Antibody recognition of a Streptomyces RelE/ParE family toxin

The surface covered by this antibody Fv is mostly helical, with a short strand and loops alongside, and it mixes exposed acidic side chains with hydrophobic ones. It belongs to a Streptomyces RelE/ParE family toxin from a type II toxin-antitoxin system. All structures and binding effects described here are computed, not measured.

Target sequence: MPKNRRRALVTFHETAERQLAALADDDLARLDPVLDAIADAPDIGRPLRDSPLREYQQNSVRVIYYATTLGTIIVVAYVEV

Starting Fv: VH: EVQLVESGGGLVQPGGSLRLSCAASEFTISDYWMSWVRQAPGKGLEWVSVIRPTGSTYYADSVKGRFTISRDSSKNTLYLQMNSLRAEDTAVYYCARGNGRQRFAYWGQGTLVTVSS VL: DIQMTQPPSPLFASVGDRVTITCRASQSVSVFLAWYQQKPGKAPKLLIYKASKLQSGVPSRFSGSGSETEFTLTISSLQPDDFATYYCQQGGYQGSTFGQGTKVEIK

Folding the sequences together gives this model.
């Protein structure tokens, strides 16, 4: 196990925040494990061409995000539930 | 009906350890975001820790490195292991069920921890 | 950590008053703000979630408004049962933070 620096802090771009505000509790619950996976391993998502963005998809939930340079903060840009 | 019952509080000396339990009924504890929230006598509420359905954990800075949240699915019970206790850890400790946005609709009645010489 | 600031206690009011309690976040929390009522010796009770949604079983005289950094809990006509301490809480994805509480006391 690598040295425990810890899970990244998950933050949300304004677009993603509006999406989350509109989601029902059941859809928020489906999003939770996907965001946990990204926070635990910020490089899990595949890089999107010509951008710092990454895409991670599991169980019909898709998240577009980027990690800051140190990998300590995740910025969620878009969700699709 | 959903119920949460805390136990394990008591009097302990500074530097000591204590393990709190929260027995859950009418739901499977590992399916939910389970949290500990404490309240010092005469003071406000302070969030302490959460365990996620995935098993990942997060802690308030004031307890990080000293407290460990865990659960036992076979007993449907949440735990808080508290080590290196300090006077400022004296509080009623509540168990709460929430979601990923930490909306706490269900609370236990609390268990008192007193840290004093 | 996101800090949540409420007015100092106590807030004095009479039965029938319109009571407002404000809550300010040190940074945006979107709409993920909850309000709780607590009476001595009891666990907190959820009143409002997502800034403005009324929890089941809560009287309609309670309402919430606001977004981002500024939020308000309103009691349209204070009842004797409403003398209590009120907490705002930001519901973060990793952690959470409560305001220090505002006690509503009889004038």

Antibody residues are marked VH or VL and numbered sequentially along each chain. Residues without a chain label belong to the target. The starting Fv is the first lead.

Round 1. VL Y93→F removes the hydroxyl from a CDR-L3 tyrosine that rests against V10, D32 and L35 and hydrogen-bonds to D36 and the backbone of D32 and D36. The edit is predicted to be helpful and becomes the current lead. The phenylalanine keeps the packing and extends it to D36. VH R101 gains a salt bridge to D32, while VH T57 loses its backbone bond to R7. The site probably values the ring more than a hydroxyl that is costly to bury.

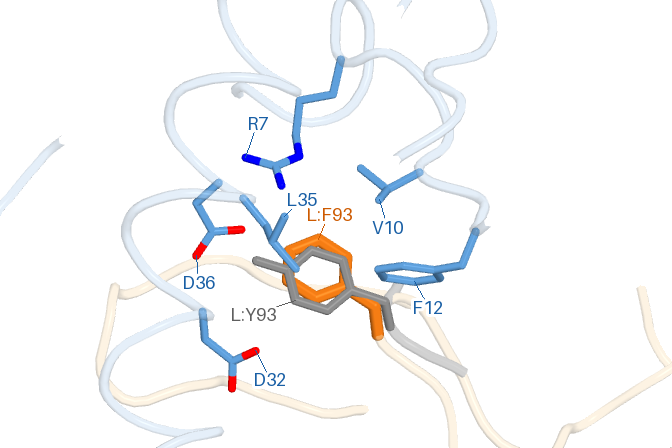
VL Y93→F beside R7, V10, F12, D32, L35 and D36, with the old side chain gray, the new one orange and target residues blue. Each close-up shows one of several predicted models, with close polar atoms joined by dashes; a bond that most other predictions lack is treated as absent in the text.

Round 2. VL F32→M replaces a CDR-L1 ring lying against L20 and L28. This is predicted to be very harmful, and the Fv no longer has a reliable placement. Methionine is also hydrophobic, so the leucine patch seems to need the shape of a flat, rigid ring.

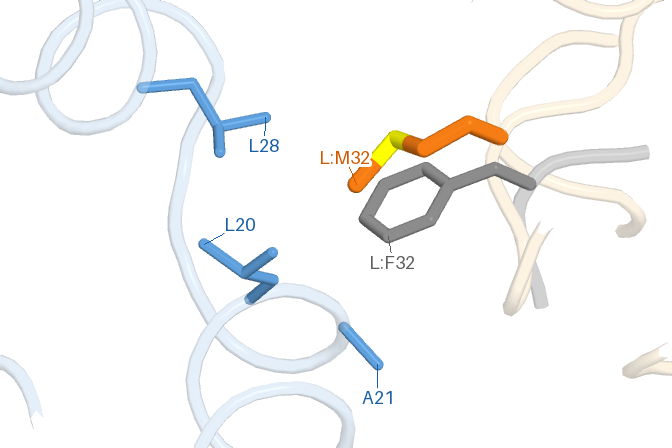
VL F32→M with L20, A21 and L28.

Round 3. VH Y58→L/Y59→R alters neighbours in CDR-H2. VH Y58 hydrogen-bonds to R7, whereas VH Y59 has no persistent contact. The pair is predicted to be harmful and leaves the binding geometry uncertain. Leucine cannot make the hydrogen bond, but this round alone cannot apportion the loss.

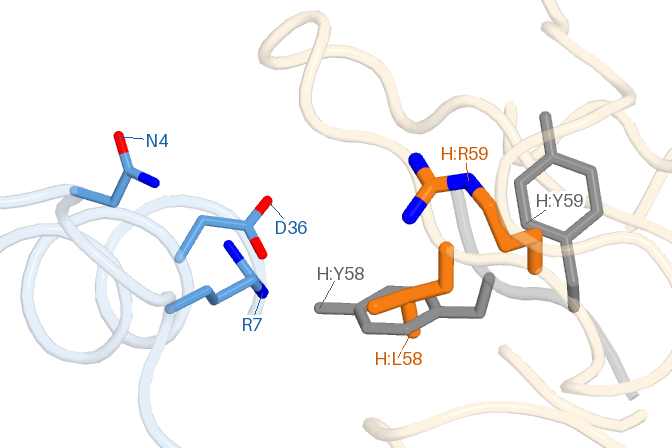
VH Y58→L/Y59→R with N4, R7 and D36.

Round 4. VH Y58→L now removes the tyrosine that bonds to R7 without a second edit. Again the change is predicted to be harmful. The leucine makes no lasting contact, and VL Q94 loses its bond to the V10 backbone. This polar edge apparently needs the reach and hydroxyl of tyrosine, which could also explain round 3.

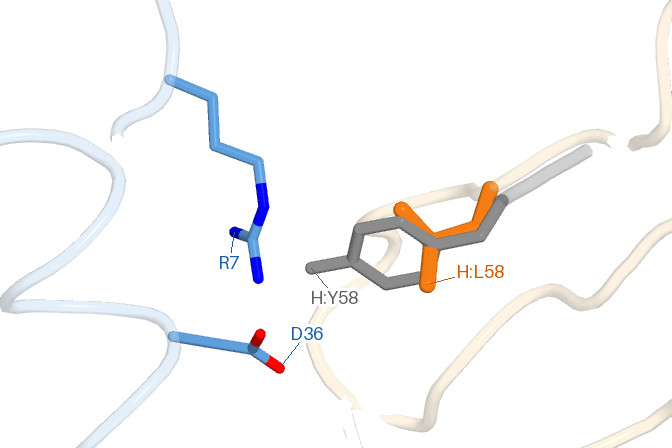
VH Y58→L with R7 and D36.

Round 5. VH R101→Y/VL V31→W puts aromatic rings in place of the CDR-H3 arginine paired with D32 and the CDR-L1 valine touching A21. The combination is predicted to be severely harmful, with no dependable model of the complex. Crowding near A21, loss of the salt bridge, or both may be responsible.

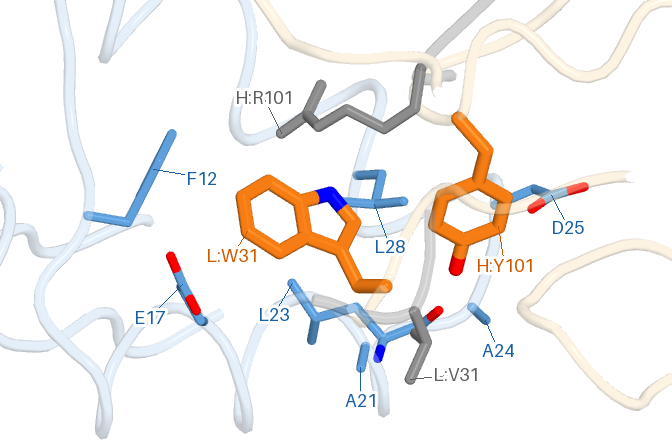
VH R101→Y/VL V31→W with F12, E17, A21, L23, A24, D25 and L28.

Round 6. VH R101→K/VL F93→M changes the arginine paired with D32 and the ring packed against V10, D32, L35 and D36. Although charge and hydrophobicity are conserved, the result is predicted to be very harmful, and the docking becomes uncertain. As in round 2, methionine may be a poor substitute for a ring, but the lysine could share the blame.

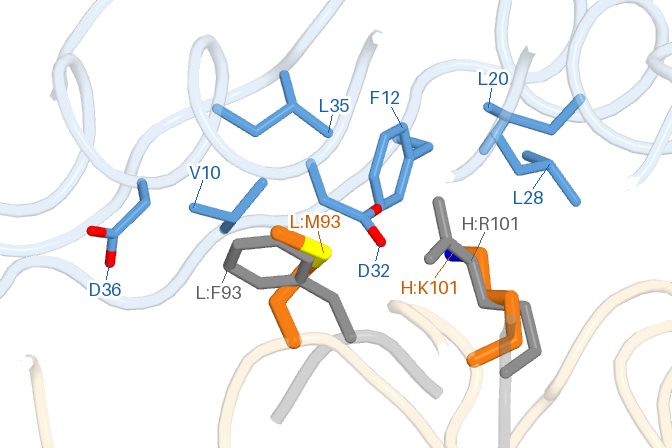
VH R101→K/VL F93→M with V10, F12, L20, L28, D32, L35 and D36.

Round 7. VH R101→S/VL K50→Y replaces the same arginine and a CDR-L2 lysine that hydrogen-bonds to the L23 backbone. These edits are predicted to be strongly harmful, and no trustworthy arrangement emerges. Removing both positive charges plausibly weakens attraction to this acidic face, though their separate effects are unknown.

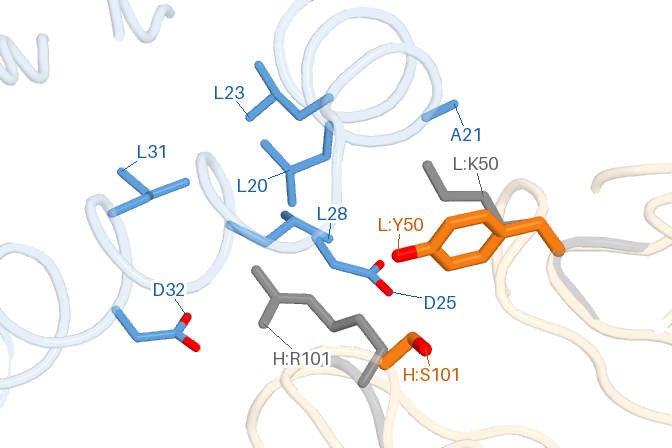
VH R101→S/VL K50→Y, laid onto the earlier design's pose, with L20, A21, L23, D25, L28, L31 and D32.

Round 8. VL V31→L/F93→Y enlarges the valine on A21 and restores the hydroxyl to the ring beside V10, D32, L35 and D36. Together they are predicted to be very harmful, leaving the Fv without a settled position. The reversion presumably forfeits the gain of round 1, and the larger loss here suggests that leucine also fits poorly against A21.

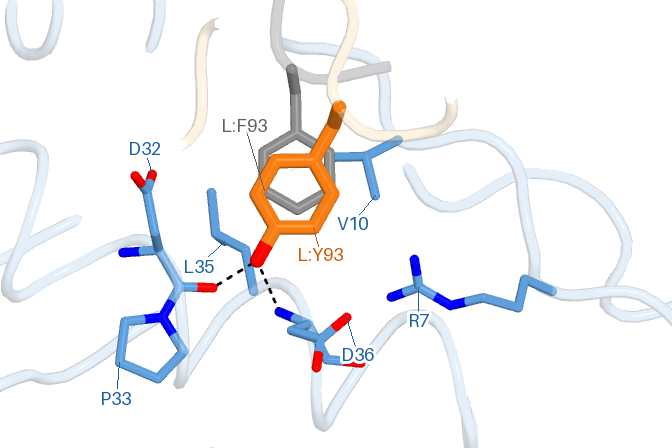
VL F93→Y with R7, V10, D32, P33, L35 and D36.

Round 9. VH N99→Y changes a CDR-H3 asparagine that has no stable contact with the toxin. Tyrosine here is predicted to be helpful, and this design becomes the current lead. The ring lies against D25, D26 and A29, and the residue hydrogen-bonds to D26. A longer side chain offering both a flat face and a polar tip probably suits this partly charged stretch.

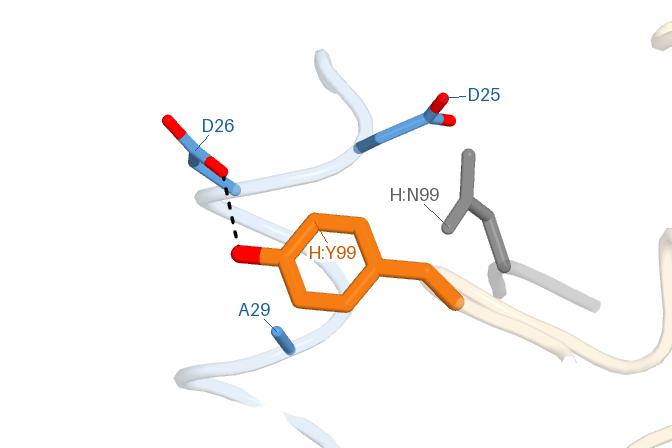
VH N99→Y with D25, D26 and A29.

Round 10. VH R52→K/R101→H replaces the CDR-H2 arginine paired with D36 and the arginine that pairs with D32 and now also touches L28. The pair is predicted to be helpful and is carried forward. The Fv shifts, with VH K52 bridging both D32 and D36 and VH H101 staying against L28. VH S56 gains a bond to D36, and VH T57 and VH Y58 gain contacts with R7. Meanwhile VH T54 leaves D36, VL F93 leaves V10, and VL K50 loses a salt bridge to D25. The lysine may free VH position 101 from pairing with D32, but neither edit is tested alone.

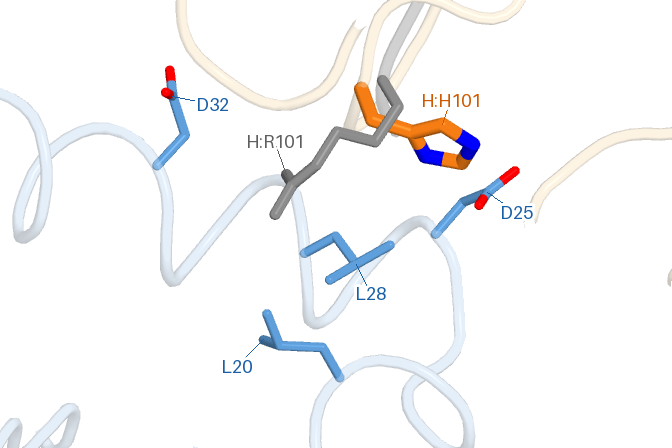
VH R101→H with L20, D25, L28 and D32.

Round 11. VL F32→W/Q94→Y enlarges the ring on L20 and L28 and replaces a CDR-L3 glutamine that touches V10 and bonds to the backbone of A8 and V10. This is predicted to be highly harmful, and the complex cannot be modelled with confidence. Tryptophan may overfill the leucine patch, or tyrosine may disrupt the bonds along the strand edge.

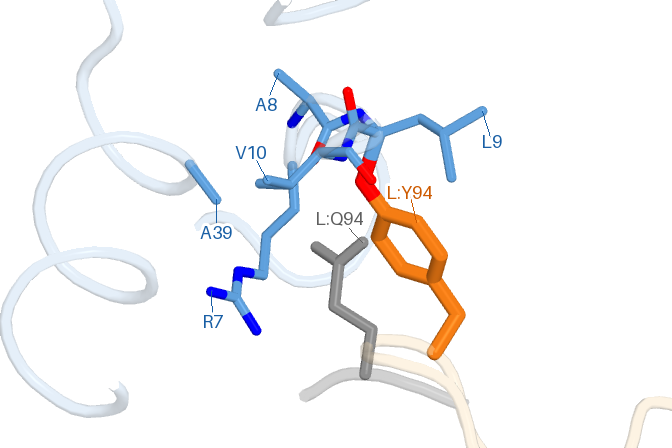
VL Q94→Y with R7, A8, L9, V10 and A39.

Round 12. VH S30→D adds a negative charge at a CDR-H1 position with no regular target contact. It is predicted to be harmless but brings no gain, so the current lead stands. The aspartate also stays clear of the toxin, probably too far away to matter.

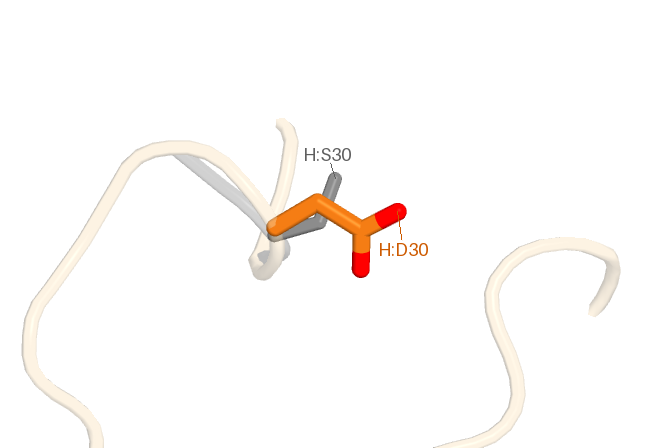
VH S30→D, with no target residue near enough to draw.

Round 13. VH G98→A/R103→L changes a CDR-H3 glycine that makes no consistent contact and an arginine paired with D25. The edits are predicted to be helpful, giving a new current lead. Neither new residue engages the target steadily. Instead, VH H101 leaves L28 to bond with D25, and VL K50 trades backbone bonds to L20 and A21 for a salt bridge to D25. VL S28 gains a bond to E17. The benefit appears indirect, perhaps through a firmer loop or less competition for D25, and cannot be assigned to either edit.

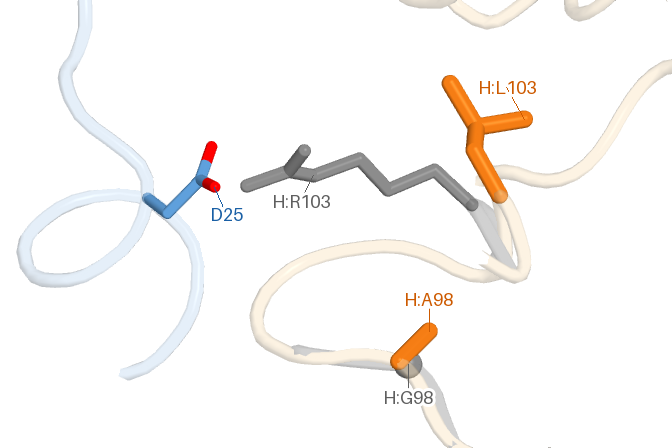
VH G98→A/R103→L with D25.

Round 14. VH Y99→N/VL F93→Y restores two starting residues. In the current lead, VH Y99 covers D25, D26 and A29, and VL F93 sits among F12, L20, L28, D32 and L35. The double reversion is predicted to be very harmful. VH N99 retains a bond to D26 but loses the packing. VL Y93 exchanges L20 for L31 and bonds to the L28 backbone, and VH Y58 loses a bond to D36. New contacts from VH T54 to D36 and VH H101 to D25 do not compensate. As rounds 1 and 9 suggest, well-fitted rings probably matter more here than hydrogen bonds alone.

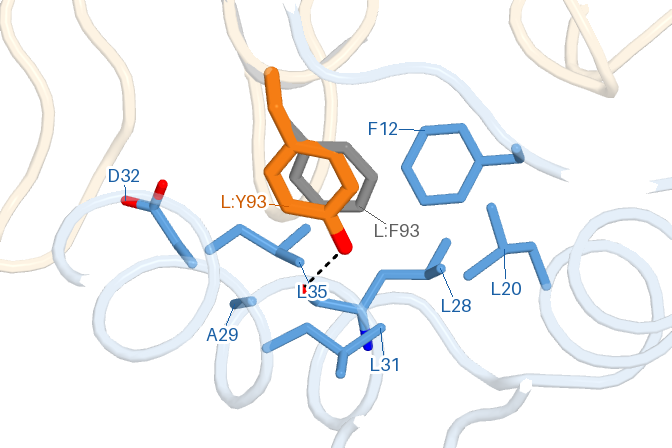
VL F93→Y with F12, L20, L28, A29, L31, D32 and L35.

Round 15. VH S56→N replaces a CDR-H2 serine that hydrogen-bonds to R7 and D36. The edit is predicted to be harmless, with no advantage, and is not kept. Asparagine retains only the bond to D36, suggesting that this position's bond to R7 is dispensable.

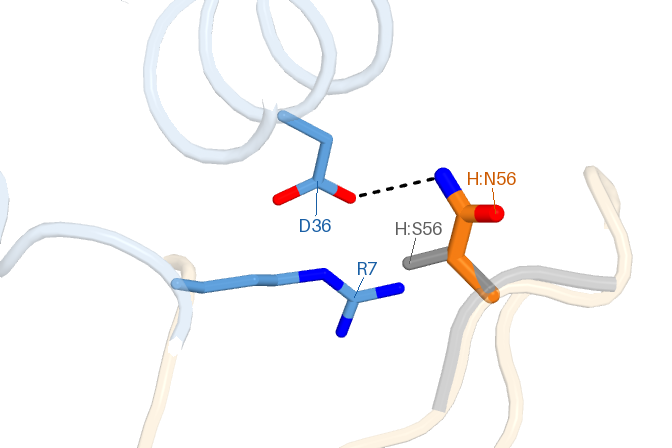
VH S56→N with R7 and D36.

The best design is the lead from round 13, carrying VH R52→K/G98→A/N99→Y/R101→H/R103→L and VL Y93→F. It is predicted to bind far better than the starting Fv, through a confidently modelled interface.

Final Fv: VH: EVQLVESGGGLVQPGGSLRLSCAASEFTISDYWMSWVRQAPGKGLEWVSVIKPTGSTYYADSVKGRFTISRDSSKNTLYLQMNSLRAEDTAVYYCARAYGHQLFAYWGQGTLVTVSS VL: DIQMTQPPSPLFASVGDRVTITCRASQSVSVFLAWYQQKPGKAPKLLIYKASKLQSGVPSRFSGSGSETEFTLTISSLQPDDFATYYCQQGGFQGSTFGQGTKVEIK

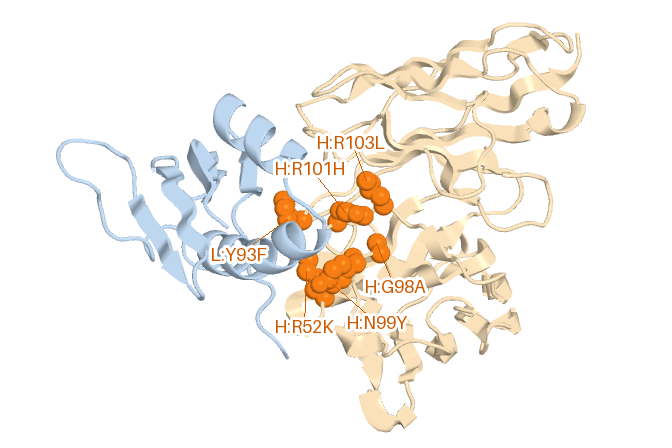
The final complex, with the target pale blue, the Fv pale orange and side chains that differ from the start as orange spheres.

For this target, the predictions favor phenylalanines at VL 32 and VL 93 against the hydrophobic patch of F12, L20, L28 and L35. They favor tyrosines where that patch gives way to charged surface, at VH 99 beside D25, D26 and A29 and at VH 58 beside R7 and D36. In the best model, lysines at VH 52 and VL 50 meet the aspartates, VH H101 bonds to D25, and VL Q94 binds the strand backbone, although these roles are not tested singly. The predictions argue against methionine at VL 32, tyrosine at VL 93 and leucine at VH 58. Larger residues at VL 31, VL 32 and VL 94 also look risky, on the weaker evidence of paired edits.